Mutating a minibinder against a cupin domain protein

The target was a cupin domain-containing protein from Pseudomonadota.

Target sequence: MLRAMFITGIFVSAAIASGTAAAHDPVTWNETVYEVLLDGETTSGQISIFYSETEKPSGPPLHVHDDATETFYVLKGKTKFVVEGKDVIVEEGGVAFVPKGAAHTYRVLDPKGGQQLTILAPAGFEHFFARMAAEGLKIPQDMERINEVAKEFKIRFVGPPLPADE

Starting binder, 72 residues: DIEALIDALEALKDVLKKKFGDNGNLEEFMDNLIDVFKEYDDDDDDDDPDDKFDELIVKLIKKTQKKKKKKK

Modelled complex:
Amino acid sequence: MLRAMFITGIFVSAAIASGTAAAHDPVTWNETVYEVLLDGETTSGQISIFYSETEKPSGPPLHVHDDATETFYVLKGKTKFVVEGKDVIVEEGGVAFVPKGAAHTYRVLDPKGGQQLTILAPAGFEHFFARMAAEGLKIPQDMERINEVAKEFKIRFVGPPLPADE
Amino acid sequence: DIEALIDALEALKDVLKKKFGDNGNLEEFMDNLIDVFKEYDDDDDDDDPDDKFDELIVKLIKKTQKKKKKKK
């Protein structure tokens, strides 16, 4: 049912022709695929939800969202979260919560990688990853530019990613 | 307002089922999320939305953790 509707409507318009379609297209940044599933515009800015996937252990640098909370649902891949210096291991089906202003990071520990849903409340930074991908910015080589763009999304990078050692 | 959010979450459940197939834990998480927002909608005392969302997320976490502990 959804396949038929999707093919009829969306295939004709092509993803590159519409800015709205581009907002939902998956992007790859920092070896992670990100896809916005619930755009903040749909919820009047109250929440957004995005999906992320990696095929190996990975994680972002330590960072802060100055005006948003994050709730992570782990779909696949045991993941270590560090929130304000406190470690927690979240298994498949588990949840991690990051309060507004809390310094945090995570590392997918499963050798096959992981899959997550992230709920942002309020919405606002769900399009940061598309911006990173569009400008081709890489950690650590482009951190100065990444930090400049991050200000637009009220993100502050405050430390390195978690190390790869187990 | 809240009704539109709930409708969007219901539609997202169908998208998630298509993307990930049948996944009982994920469906239950989404049902819990929707239920939490339905509880918010039933409360006519509309205080600061930021405080309300934090409270709602805490309820969601508790619901999800209780389900995990029932696992054998």

All structures and binding effects described here came from computation, not from measurement.

The first step made three binder mutations, L16→F, F29→L and F37→Y. In helix 1, L16 rested on the target's L117. In helix 2, F29 lay against target residues Y73, V95 and I119, and F37 against I47. The variant ranked worse, and the start remained the running best. F16 added the target's L37 and Y37 kept its partner, but L29 held only Y73, and the binder's L33 also lost I119. Poorer coverage of that hydrophobic patch may have been the cost, though the mutations were not separated.

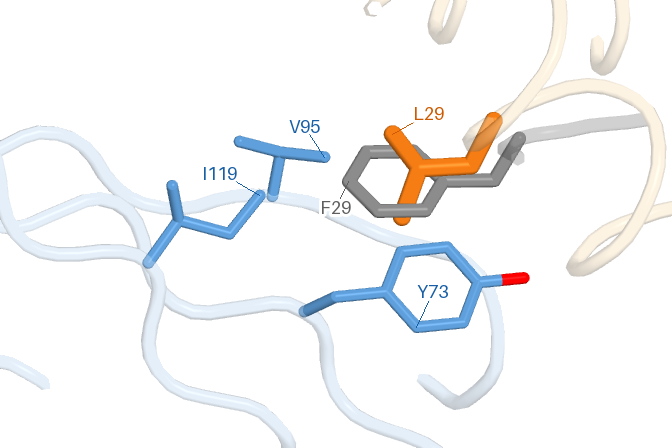
F29→L beside target Y73, V95 and I119, with the old side chain gray, the new one orange and target residues blue. Dashes in these pictures mark polar contacts in a single prediction; the text follows the consensus of the predictions, so the two can differ.

Next came L12→A, F29→N and K68→Q. Besides F29's patch, this involved the target's L37 and I49, under binder L12, and its G93, grazed by K68 in helix 3. Predicted affinity decreased sharply. No reliable binding arrangement emerged, so the new contacts were unknown. Trading two large hydrophobic side chains for a tiny one and a polar one plausibly removed too much buried surface.

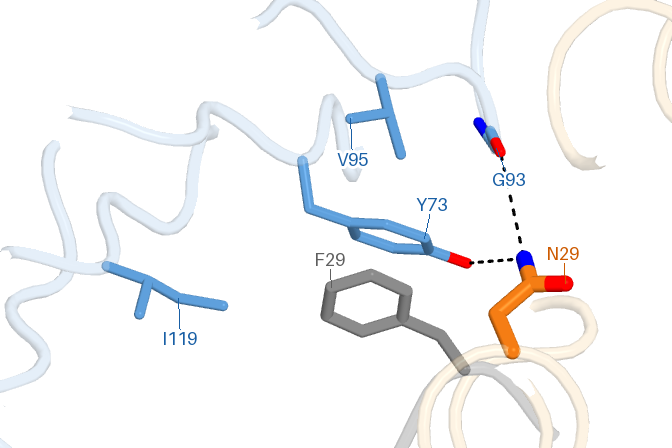
F29→N with target Y73, G93, V95 and I119.

The third step combined F20→Y, F29→I and D54→S. In helix 1, F20 sat on the target's Y51 and L75, while D54 in helix 3 only brushed its T69. This design ranked far worse and could not be placed with confidence. An added hydroxyl may have suited position 20 poorly, or branched isoleucine may have been a poor substitute for the flat ring at 29.

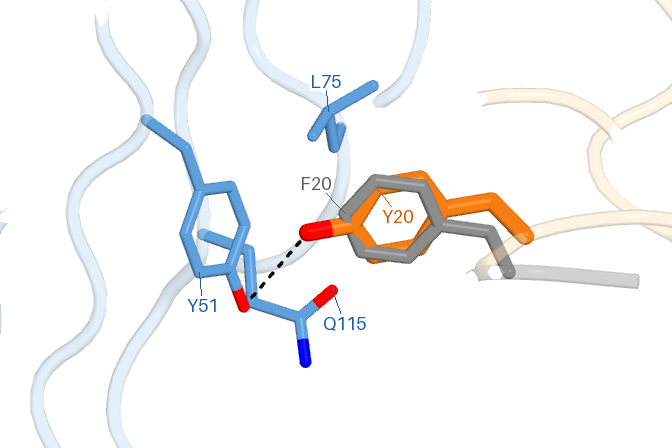
F20→Y with target Y51, L75 and Q115.

Step four tried K18→W, L26→W and D54→S. K18 had no lasting target contact, whereas L26 in helix 2 touched the target's Y73 and L75 and made a backbone hydrogen bond to Y73. Predicted affinity decreased. W26 kept those interactions, W18 found no partner, and S54 skimmed the target's T69 and F97. The contacts did not explain the loss.

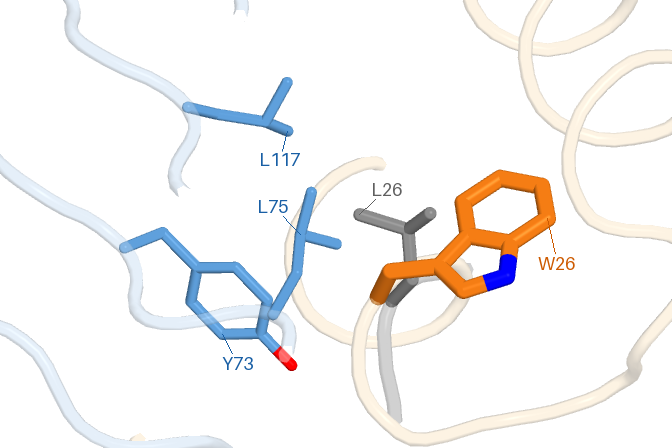
L26→W with target Y73, L75 and L117.

D1→L, D14→M and N25→W followed. At the binder's tip, D1 lightly touched the target's Q46; D14 was off the interface, and N25 in helix 2 grazed target Y73. The result ranked worse. Yet L1 now lay on the target's S44 and Q46, and W25 reached its E92 and G93 with a backbone hydrogen bond to Y73. M14 stayed free. Extra contact evidently did not guarantee improvement.

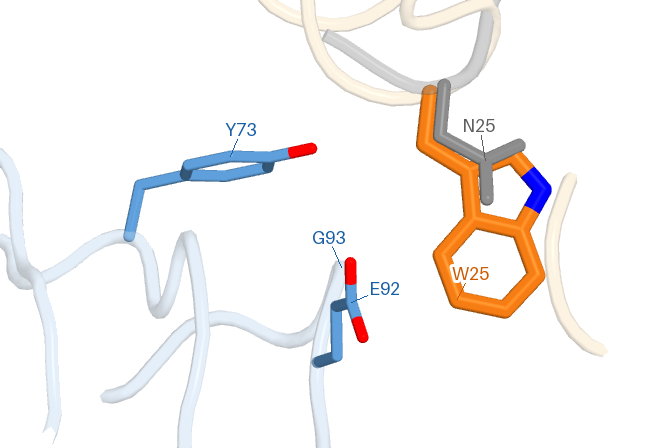
N25→W with target Y73, E92 and G93.

Step six made I2→V, L16→F and F29→M, changing a helix 1 residue that brushed the target's Q46, along with those resting on its L117 and on the patch around Y73. Predicted affinity decreased greatly, with no dependable model of the complex. Every variant replacing F29 had now fared badly, which suggested that its ring mattered, although each had carried other mutations too.

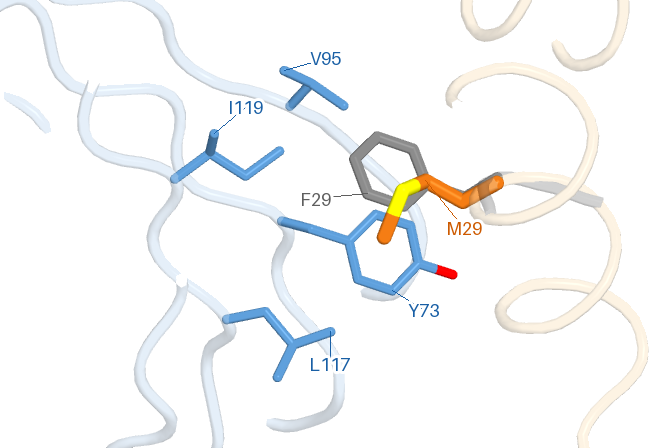
F29→M, overlaid on the earlier design's pose, with target Y73, V95, L117 and I119.

A8→K was tested alone, at a helix 1 position just within reach of the target's L38 and T42. The ranking hardly moved. Lysine settled more fully against both, presumably using the hydrocarbon part of its side chain, while the binder's I57 lost target T71. Gain and loss may have cancelled.

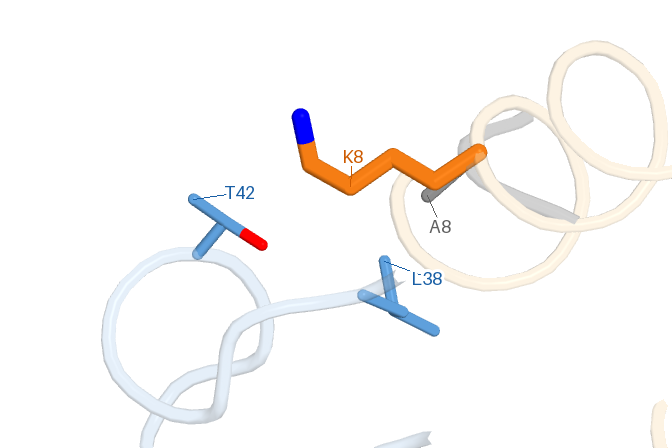
A8→K with target L38 and T42.

K62→E reversed a charge in helix 3, where the lysine had no regular partner on the target. Predicted affinity stayed about level. Glutamate found no partner either, which probably explained the tolerance. The binder's I57 again let go of target T71, at no evident cost.

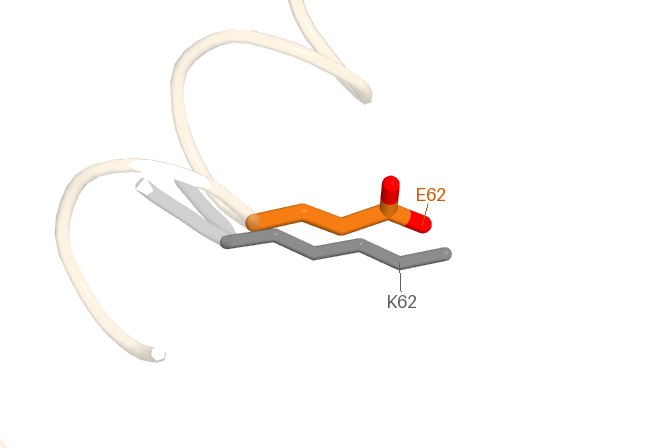
K62→E, with no target residue near enough to draw.

Step nine, L12→V, shortened the side chain lying on the target's L37 and I49. It ranked about the same as the start. Valine kept L37 and exchanged I49 for L38, and the binder's L16 picked up L37 too. This hydrophobic patch seemed able to accommodate a somewhat smaller residue by redistributing contacts.

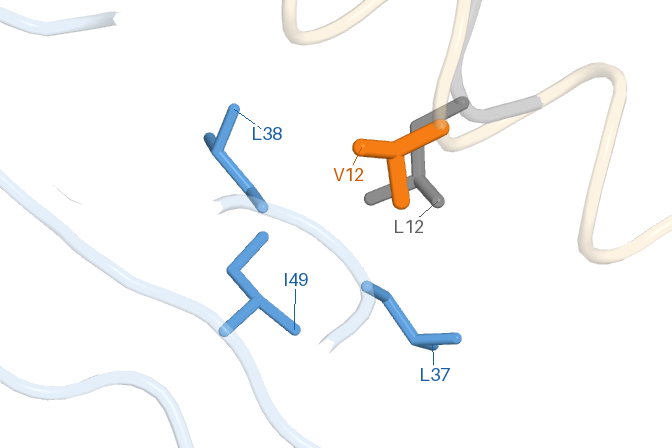
L12→V with target L37, L38 and I49.

D1→G then removed the side chain from the binder's first residue, which had grazed the target's Q46. Predicted affinity increased, and this became the running best. Glycine touched Q46 just as faintly, so the contacts offered no explanation. Losing a negative charge or freeing the end of the chain might have helped.

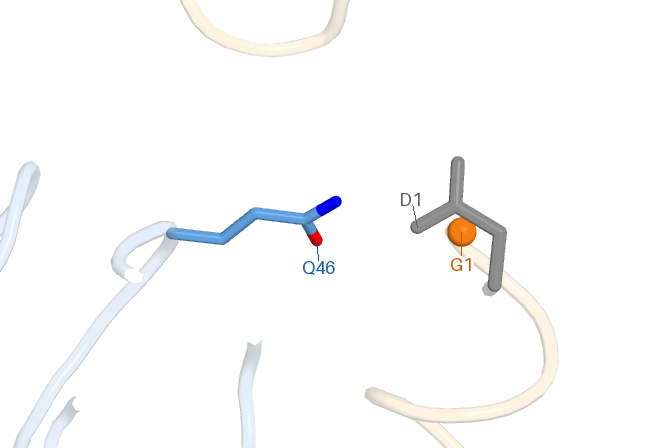
D1→G with target Q46.

With G1 carried forward, step eleven added K19→R, N25→D and D54→E. In helix 1, K19 formed a salt bridge with the target's E35 and leaned on its Y51. In this design N25 had a backbone hydrogen bond to target Y73, and D54 brushed T69. The ranking was essentially unchanged. Arginine, also long and positive, preserved lysine's interactions. D25 lost the hydrogen bond while E54 pressed closer to T69, perhaps an even trade.

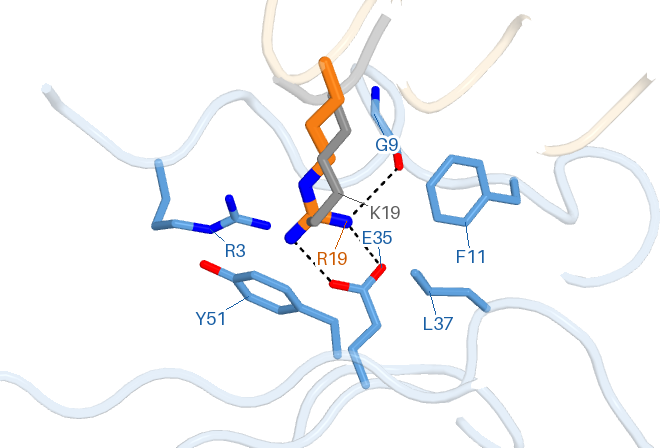
K19→R with target residues including E35, L37 and Y51.

L9→M, L12→I and L33→A came together. In helix 1, L9 skimmed the target's L38, I47 and I49, and L12 covered its L37 and I49; L33 in helix 2 rested on target I119. The variant ranked worse than the running best. M9 engaged I47, I12 lay on L37 and L38, and binder A8 gained L38, but A33 no longer reached the target. Since valine at 12 had made a similar shift harmlessly, the truncation at 33 was a reasonable, unproven suspect.

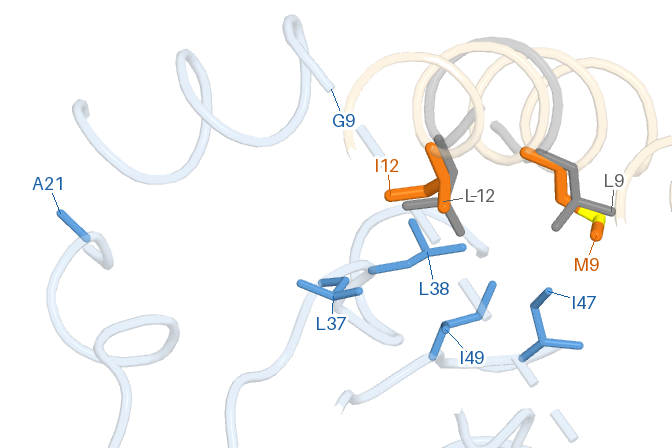
L12→I and L9→M with target residues including L37, L38, I47 and I49.

Step thirteen was I2→L, at a residue in marginal contact with the target's Q46. Predicted affinity held steady. Leucine made no persistent contact, suggesting that the original touch had contributed little.

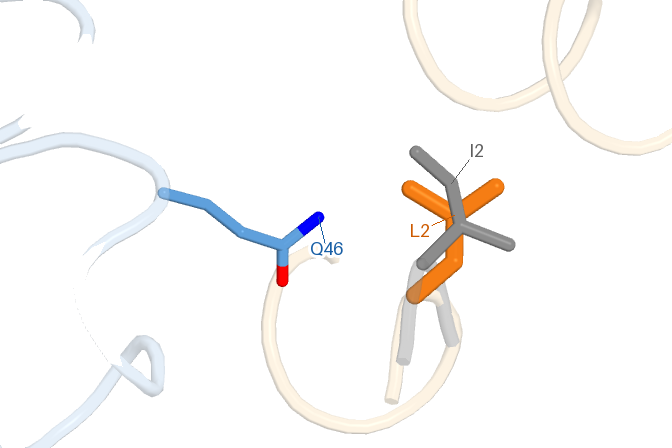
I2→L with target Q46.

The next step combined A8→L, K19→I and I57→L. A8 grazed the target's L38 and T42, K19 held its E35 and Y51, and I57 in helix 3 sat on its F97. Predicted affinity decreased. L8 met L38 and L57 kept F97, but the binder shifted: I19 moved onto target R3, I7 and I10, with binder V15 reaching I10 and F20 reaching R3. Isoleucine cannot form a salt bridge, so losing the E35 anchor, which arginine had preserved, may have let the binder slide.

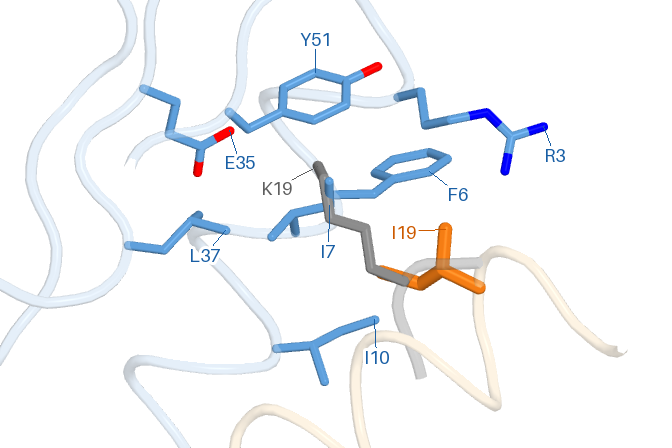
K19→I with target residues including R3, I7, I10, E35 and Y51.

A8→Q put a longer, polar side chain in place of the alanine bordering the target's L38 and T42. It ranked level with the running best. Glutamine lay against L38, but as with lysine, closer contact here appeared to add little.

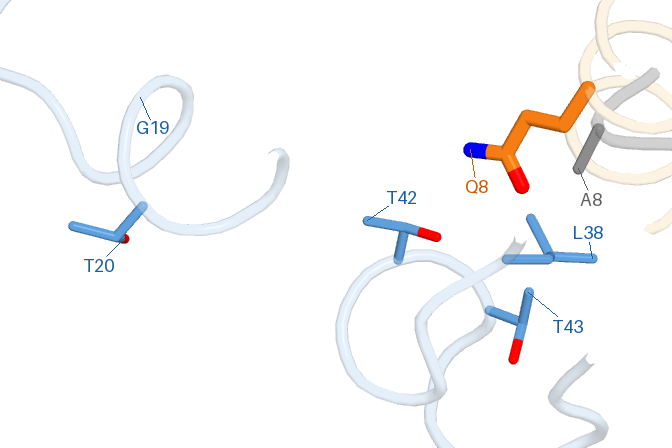
A8→Q with target residues including L38, T42 and T43.

Step sixteen introduced D47→G in a loop, with D50→L and V58→K in helix 3. Neither D47 nor V58 had a stable target contact. D50, salt-bridged to the target's K100 at the start, by now only brushed its P122. The design ranked better, and all three mutations joined the running best. L50 nestled against target Q46 and P122, while G47 and K58 remained unengaged. Leucine probably suited proline's nonpolar ring better than aspartate had, though the binder's reduced negative charge could also have helped against this acidic target.

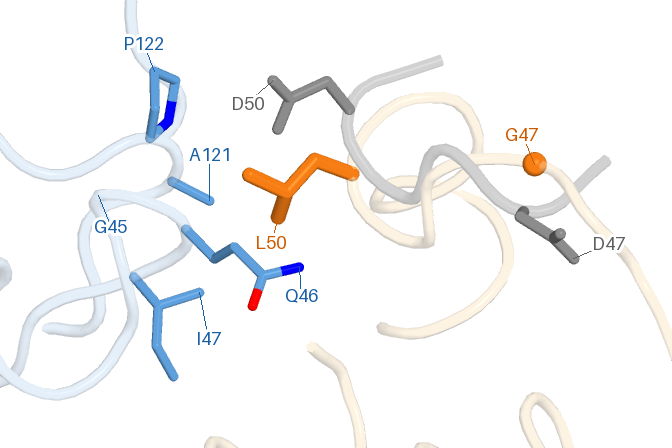
D50→L and D47→G with target residues including Q46 and P122.

F53→K, D54→E and I57→M then altered neighboring positions on helix 3. F53 lay on the target's I47 and A121, D54 grazed its T69 and F97, and I57 touched its T71 and F97. Predicted affinity increased, making this the running best.

K53 formed a hydrogen bond with target Q46 and lay along A121 and P122. E54, one carbon longer than aspartate, contacted target T69, F97 and P99, and gripped K100 through both a salt bridge and a hydrogen bond to its backbone. Flexible M57 spanned target F97, I119 and A121. Elsewhere, binder L5 gained target Q46 and binder L9 and F37 gained target I47, while N25 lost its hydrogen bond to target Y73. Longer reach and well-matched polar groups likely helped, but no single mutation could be credited.

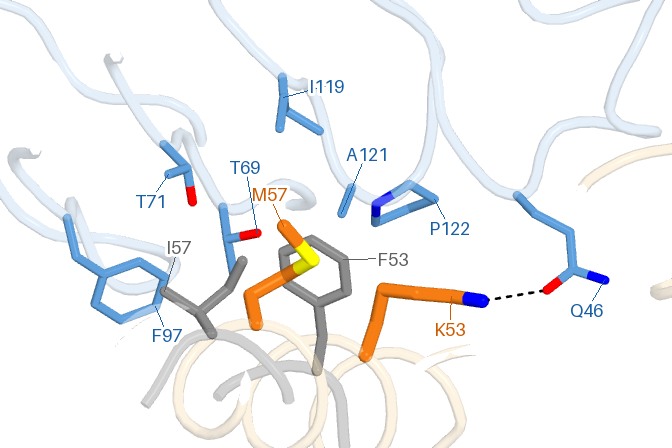
I57→M and F53→K with target residues including Q46, F97, I119, A121 and P122.

On that background came A11→E, K19→R and I61→V. A11 in helix 1 was off the interface, K19 still held the target's E35 and Y51, and I61 in helix 3 covered its V95 and F97. The variant ranked about the same and was not kept. E11 found no partner, R19 kept the salt bridge without Y51, V61 retained only F97, and binder L5 lost target I47. Those small packing losses were apparently tolerable.

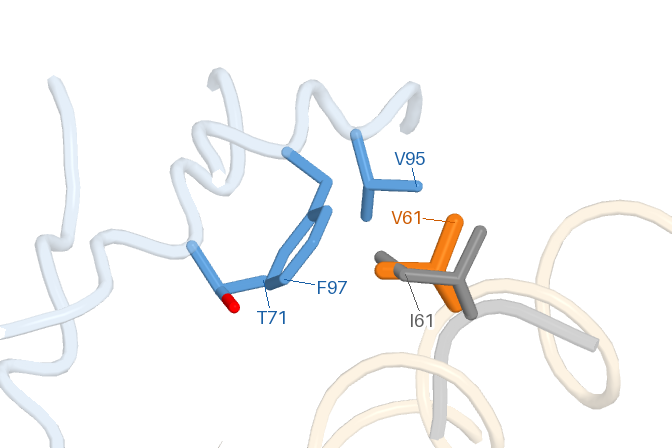
I61→V with target T71, V95 and F97.

The best design overall came from step seventeen and ranked far better than the start, with a confidently predicted interface. It carried D1→G, D47→G, D50→L, F53→K, D54→E, I57→M and V58→K.

Final sequence: GIEALIDALEALKDVLKKKFGDNGNLEEFMDNLIDVFKEYDDDDDDGDPLDKKEELMKKLIKKTQKKKKKKK

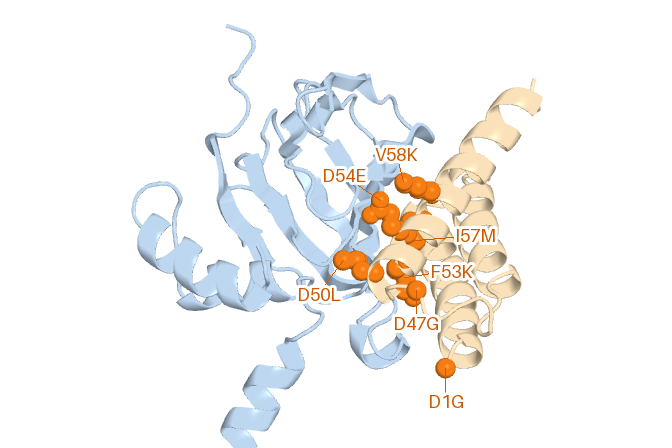
The final complex, with the target pale blue, the binder pale orange and side chains that differ from the start as orange spheres.

The predictions favored a broad hydrophobic face across all three helices. Binder L5, L9 and F37 gathered on target I47; L12, L16 and F20 covered target L37, I49, L117, Y51 and L75; and L26, F29 and L33 covered the target patch around Y73, V95 and I119. Binder M57 and I61 extended that face over target F97. Positions 12 and 61 tolerated valine, whereas phenylalanine looked the safest choice at 20 and especially 29.

Around this face, the predictions favored a positive side chain at binder position 19 for target E35, leucine at 50 for target P122, lysine at 53 for target Q46 and glutamate at 54 for target K100, which binder D51 also paired with. Glycine was preferred at position 1. With the caveat that these mutations came in groups, the predictions argued against replacing F29, truncating L12 or L33 to alanine, removing the charge at 19, or putting tryptophan at 25 or 26.